The target is an acylphosphatase from Lachnospiraceae.

Target sequence: MNKKIRRRFCFKGHVQGVGFRYKTYYLAQKYNVTGWVQNEFDGSVTSEVQGDEVSVDLILQALFNDRYIRIDDMETKALPLEENERGFAMRN

Starting nanobody, numbered sequentially along the chain: QVQLVETGGGLVQPGGSLRLSCTASGFSVSEYDPTWYRQAPGKQRELVAVIFAYTGSTNYTDSVRGRFTISRDNTKNMVYLQMNSLKPEDTAVYYCNVGDVSSWGQGTQVTVSS

Structure prediction before any mutation:
Amino acid sequence: MNKKIRRRFCFKGHVQGVGFRYKTYYLAQKYNVTGWVQNEFDGSVTSEVQGDEVSVDLILQALFNDRYIRIDDMETKALPLEENERGFAMRN
Amino acid sequence: QVQLVETGGGLVQPGGSLRLSCTASGFSVSEYDPTWYRQAPGKQRELVAVIFAYTGSTNYTDSVRGRFTISRDNTKNMVYLQMNSLKPEDTAVYYCNVGDVSSWGQGTQVTVSS
């Protein structure tokens, strides 16, 4: 039974300028996940992702396995579902 | 309310092994991505290993891949790090966490030296 969840992430490391937002957007389409991803001025990338729990984990695994992305720190926080959310946005 | 207690550190010779334990209270480790971090003197804290909560898959920083193994026991609310083939560069204070970087334990010192 796949439970729908929403998680907020803050990624630090070599995460900007390496295609992180585009890869996350692509993975969101592939796994039918909604939410957003955003570069921050301090060099981190933040994201909120919503979908079934396995799909969210698969996105994280793919980001961790990318050759050009290096995640040195990952803060996560569980969030309430956003019932009206559609699509996945690359924010700036 | 959230508490994390790391144990199992010590002094070990190169090539040796240690098993670290993390006891969590105030939350369930099964609802988060259990993670080990380490911090060497003069360096920033770095992620070492993670378990993805829902798939159970693991990932490691490149310098420890193949030598360290993260695992968990959800019934005991514990997380473990088995460290094999230890090297001097593994010397650090090791911390467990579940993604909430505002709640850290005291860590456990691992020293790899002859």

None of these binders has been made or tested, and all structures and binding effects are predictions.

The first mutant is Y54→T/G99→A, and the starting design serves as the reference. In the binder's CDR2, Y54 lies against the target's I5, E53 and D57, with a backbone hydrogen bond to D57. G99, in CDR3, pairs backbone to backbone with the target's T76. The mutant is predicted to bind about as strongly as the reference, and neither edit is kept. T54 gives up I5 but reaches the target's V54 and adds a hydrogen bond to D57, while A99 rests on T76 without the backbone bond. Hydrogen bonds from the binder's Y37 to D73 and from its T55 backbone to D57 also disappear, so gains and losses may cancel.

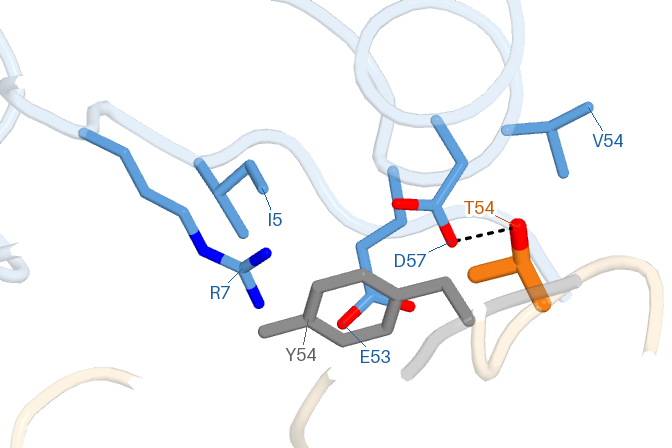
Y54→T beside target residues I5, E53, V54 and D57, with the old side chain in gray, the new one in orange and the target in blue. The close-ups each come from a single predicted structure, whose polar contacts are dashed; some don't hold up in repeat predictions, and the text doesn't count them.

S57→R/G99→A pairs the same CDR3 edit with another in CDR2, where the binder's S57 touches and hydrogen-bonds to Q61 on the target's helix. In predicted binding, the advantage goes to the reference by a wide margin. The mutant has no reliable placement on the target. Arginine may be too long for a site where serine makes a close polar contact, though the two edits cannot be separated.

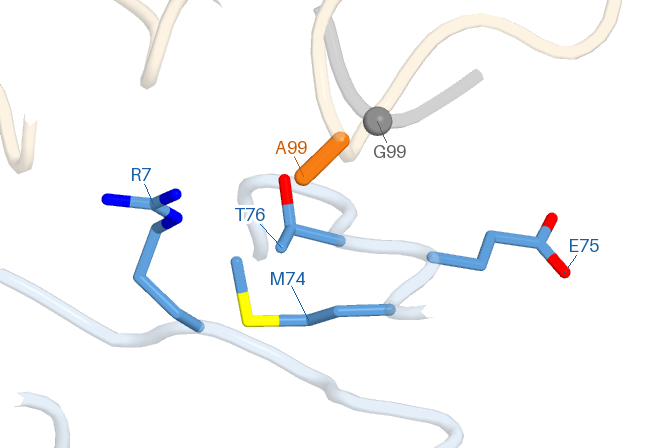
G99→A, laid onto the reference pose, near target residues R7, M74, E75 and T76.

F52→N/S57→K alters two CDR2 residues. The binder's F52 covers the target's D57, L60, Q61 and F64, and its S57 bonds to Q61. Set against the reference, the mutant's modelled binding is far inferior, and its position on the target is uncertain. Asparagine offers little to the hydrophobic L60 and F64, and lysine may overshoot Q61. Either could be responsible.

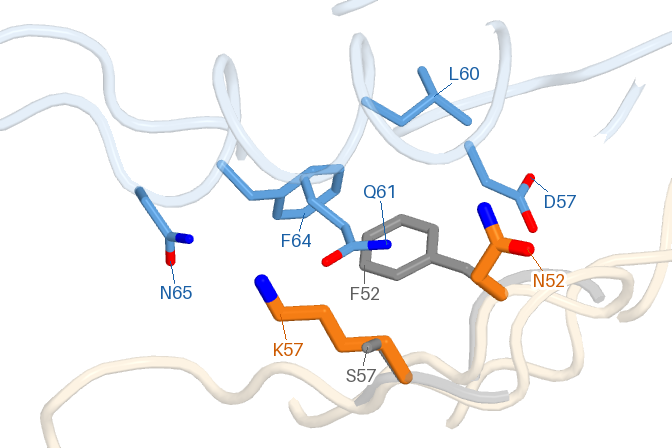
F52→N/S57→K, laid onto the reference pose, with target residues D57, L60, Q61, F64 and N65.

A53→Y/T55→H also falls within CDR2. The binder's A53 only grazes the target's D57, whereas T55 sits against D57 and hydrogen-bonds to both it and Q61. The expected effect is a much looser hold on the target. No dependable complex emerges, perhaps because two added rings crowd a loop that lies close to the helix.

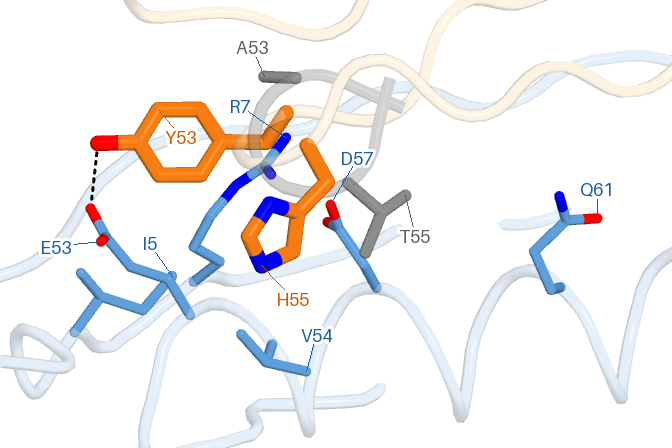
A53→Y/T55→H among target residues E53, V54, D57 and Q61.

Y54→L replaces the binder ring that rests on the target's I5, E53 and D57 with a branched aliphatic side chain. When it is introduced, the predicted complex is much weaker, with no clear binding geometry. Hydrophobicity alone seems insufficient here, and leucine may be a poor neighbor for two acidic residues.

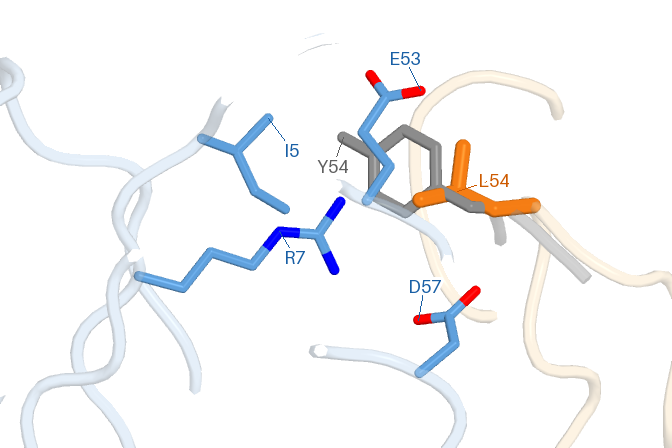
Y54→L with target residues I5, R7, E53 and D57.

N59→D turns an amide into a carboxylate at the end of the binder's CDR2, where N59 leans on the target's F64 and hydrogen-bonds to N65. With this edit in place, the binder is predicted to bind far worse, and it cannot be placed with confidence. Since the shape hardly changes, the likely causes are the loss of a hydrogen-bond donor and the cost of putting a negative charge against an aromatic ring.

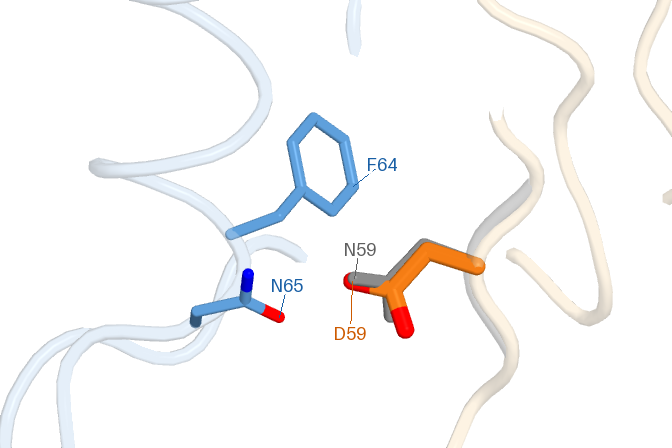
N59→D, laid onto the reference pose, beside target residues F64 and N65.

Y54→T is next made alone, removing the binder ring that touches the target's I5, E53 and D57. This mutant is predicted to bind less strongly than the reference, and its pose is unresolved. Threonine appears to be an incomplete substitute for tyrosine. The earlier tie suggests that G99→A offsets the loss in that pairing, although the contacts do not establish how.

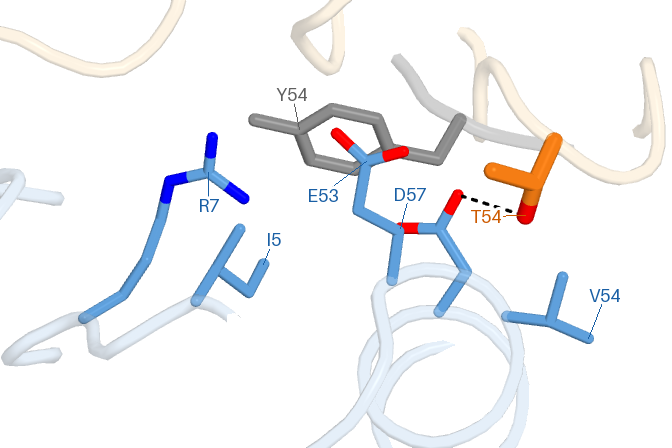
Y54→T with target residues I5, E53, V54 and D57.

F52→Q puts a flexible amide in place of the binder ring spanning the target's D57, L60, Q61 and F64. The computed comparison strongly favors the reference, and the mutant finds no convincing pose. A single edit at this position is enough to unsettle the complex, presumably because L60 and F64 need a nonpolar partner.

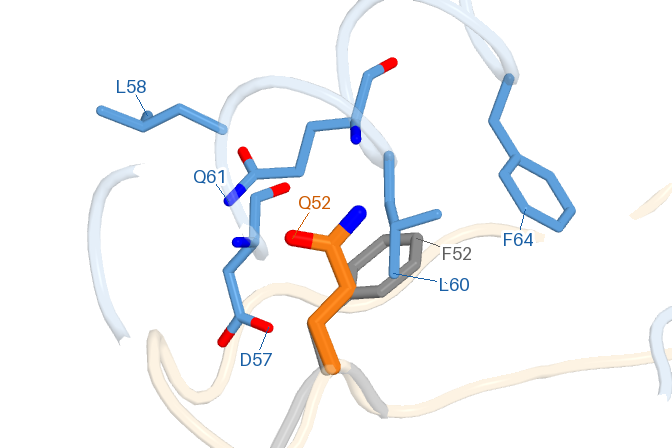
F52→Q, laid onto the reference pose, with target residues D57, L58, L60, Q61 and F64.

V50→Q changes a small hydrophobic residue at the start of the binder's CDR2 that touches the target's F64. Compared with the reference, its predicted binding is inferior. Q50 still meets F64, and the binder's D100 gains a backbone bond to T76 and contact with K77. However, the binder's N59 loses its bond to N65, its S57 no longer presses on Q61, and its V101 leaves E75. The longer, polar side chain may shift the binder enough to loosen its fit along the helix.

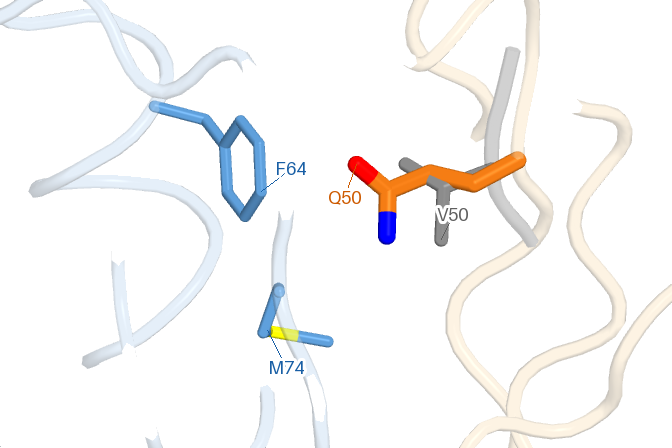
V50→Q near target residues F64 and M74.

Y54→G removes the whole side chain through which this binder position meets the target's I5, E53 and D57. The modelled hold becomes much looser, with no trustworthy pose. Glycine could in principle keep the backbone bond to D57, so lost packing or a floppier loop is the more likely explanation.

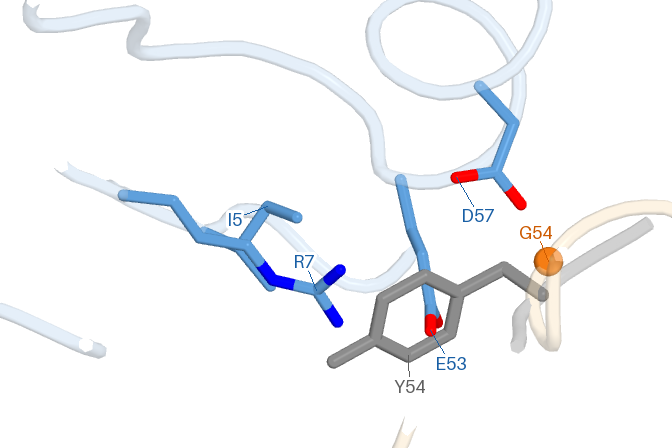
Y54→G with target residues I5, R7, E53 and D57.

Y54→P/G99→Y edits both loops, at the binder's contact with the target's I5, E53 and D57 and at its backbone pairing with T76. With both introduced, the complex is expected to be much weaker, and its arrangement is undetermined. Proline lacks a backbone NH and restricts the loop, which could disrupt bonding to D57. Given the other results at position 54, this mutant says little about tyrosine at 99.

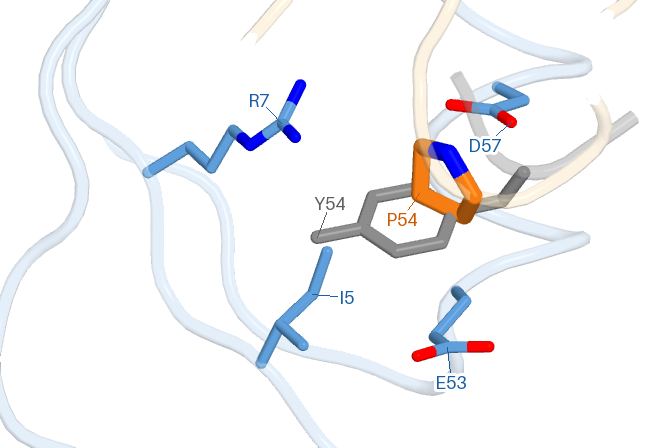
Y54→P with target residues I5, R7, E53 and D57.

F52→R brings a positive charge to the binder position that covers the target's D57, L60, Q61 and F64. The prediction is that the binder then binds far worse. No well-defined complex supports a salt bridge with D57, and any such attraction apparently fails to repay the loss of a ring against L60 and F64.

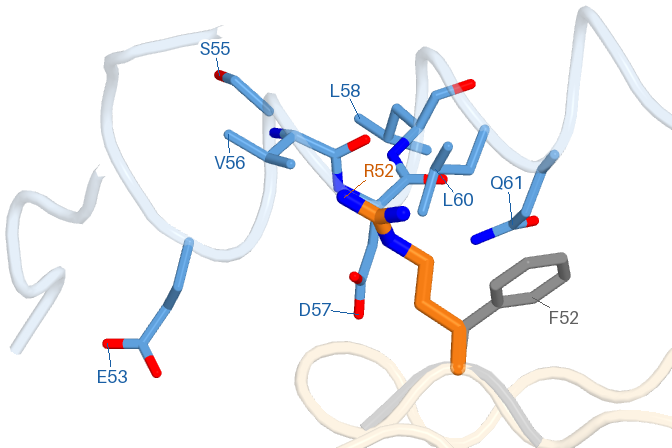
F52→R, laid onto the reference pose, with target residues D57, L58, L60 and Q61.

G99→W places the largest side chain where the binder's glycine pairs with the backbone of the target's T76. The mutant is expected to bind less strongly than the reference. W99 lies against the target's R7 and T76, and the backbone bond is gone. The indole may be too bulky to settle in with this loop, leaving its new contacts short of covering the loss.

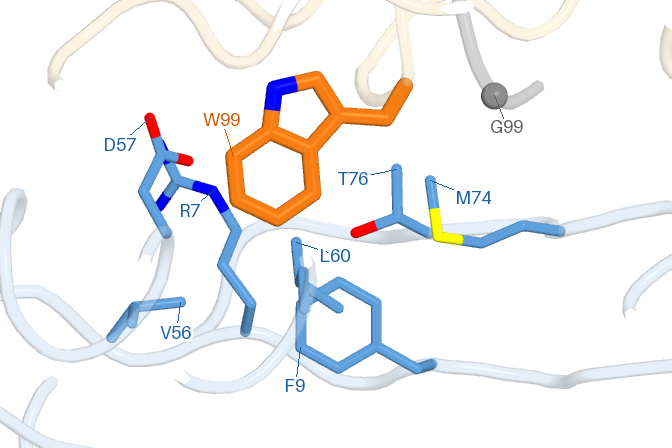
G99→W with target residues R7, F9, L60, M74 and T76.

F52→L keeps the binder's side chain hydrophobic at its contact with the target's D57, L60, Q61 and F64. The predicted advantage lies with the reference. L52 retains D57, L60 and Q61 but no longer reaches F64. The setback is milder than with glutamine or arginine, suggesting that nonpolar character does part of the job and the ring's reach does the rest.

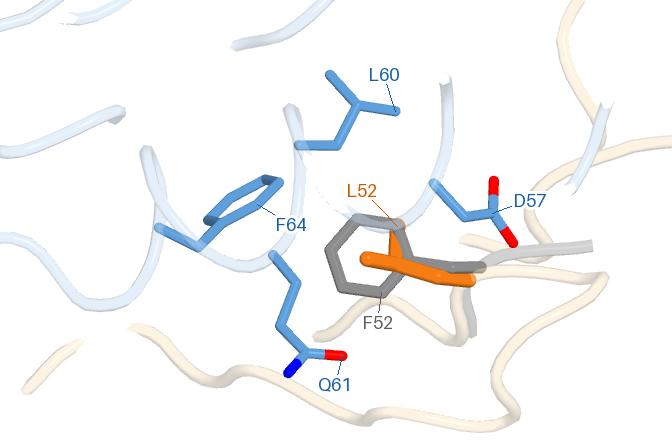
F52→L with target residues D57, L60, Q61 and F64.

F52→M offers the same four target residues a longer, flexible hydrophobic side chain. Against the reference, its computed binding is inferior, and its pose remains in doubt. Like leucine, methionine costs less than the polar replacements, but it presumably cannot reproduce the broad, rigid face of phenylalanine.

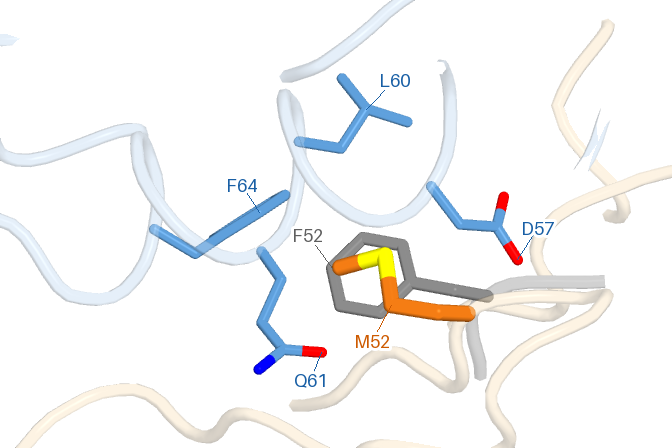
F52→M with target residues D57, L60, Q61 and F64.

T55→I keeps a β-branched side chain in the binder's CDR2 but removes the hydroxyl from a residue that hydrogen-bonds to the target's D57 and Q61. The predicted hold is much tighter, and this mutant becomes the reference. I55 nestles against the target's V54, D57, L58 and Q61, and the binder's Y54 gains a hydrogen bond to E53. The bonds made by T55 are lost, as are the binder's Y37 bond to D73, S57 packing on Q61 and G99 pairing with T76. Covering the hydrophobic V54 and L58 is evidently worth more, perhaps because water competes readily for exposed hydrogen bonds.

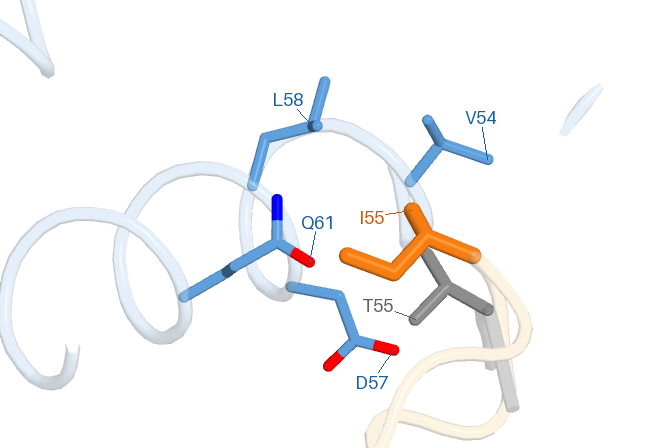
T55→I with target residues V54, D57, L58 and Q61.

G99→F/D100→G is built on the I55 reference, in which the binder's G99 only brushes the target's T76 and K77, and D100 scarcely meets T76. With the pair introduced, the modelled complex is tighter, and both edits are kept. F99 contacts the target's F9, L60, M74 and T76, a largely hydrophobic patch between helix and sheet. G100 hydrogen-bonds through its backbone to T76 and pairs with the backbone of A78. The binder's R45 gains packing on D73, while its V101 leaves E75. Phenylalanine may fit where tryptophan does not, with glycine freeing the loop to follow the strand. Neither edit is tested alone, and W99 was tried in a different background, so the credit belongs to the pair.

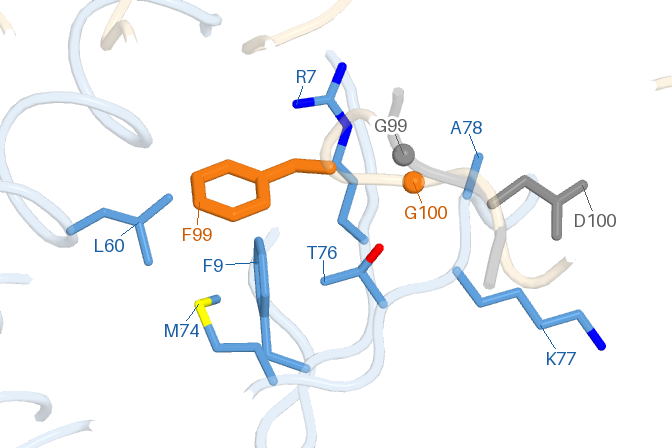
G99→F/D100→G with target residues F9, L60, M74, T76, K77 and A78.

The best design overall carries T55→I/G99→F/D100→G. It is predicted to bind far better than the starting nanobody, with a confidently modelled interface.

Final sequence: QVQLVETGGGLVQPGGSLRLSCTASGFSVSEYDPTWYRQAPGKQRELVAVIFAYIGSTNYTDSVRGRFTISRDNTKNMVYLQMNSLKPEDTAVYYCNVFGVSSWGQGTQVTVSS

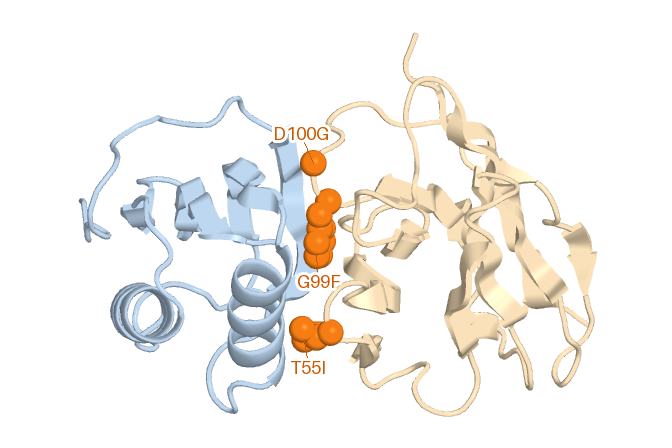
The final complex, with the target in pale blue, the binder in pale orange and the side chains that differ from the start as orange spheres.

The predictions favor a binder that covers the hydrophobic parts of the target's E53–N65 helix and follows the neighboring strand from D72 to A78. On the helix, they favor phenylalanine at binder position 52 for L60 and F64, isoleucine at 55 for V54 and L58, and tyrosine at 54 for packing and hydrogen bonding around E53 and D57. Binder positions 57 and 59 appear suited to small, neutral polar residues that bond to Q61 and N65. In CDR3, the favored combination is F99 against the target's F9, L60 and M74, with G100 bonding to T76 and A78. The binder's framework completes the strand contact through L47 with D72, Y37 with D73 and M74, and an R45 salt bridge to D73, though these positions are never varied.

The predictions argue against replacing the binder's F52, especially with a polar or charged residue, and against leucine, glycine or a lone threonine edit at 54. They also disfavor glutamine at 50, aspartate at 59 and tryptophan alone at 99. Long basic residues at 57, proline at 54 and rings at 53 and 55 are suspect, but appear only in double mutants. Above all, the modelled target rewards well-fitted nonpolar contact, even at the cost of some hydrogen bonds.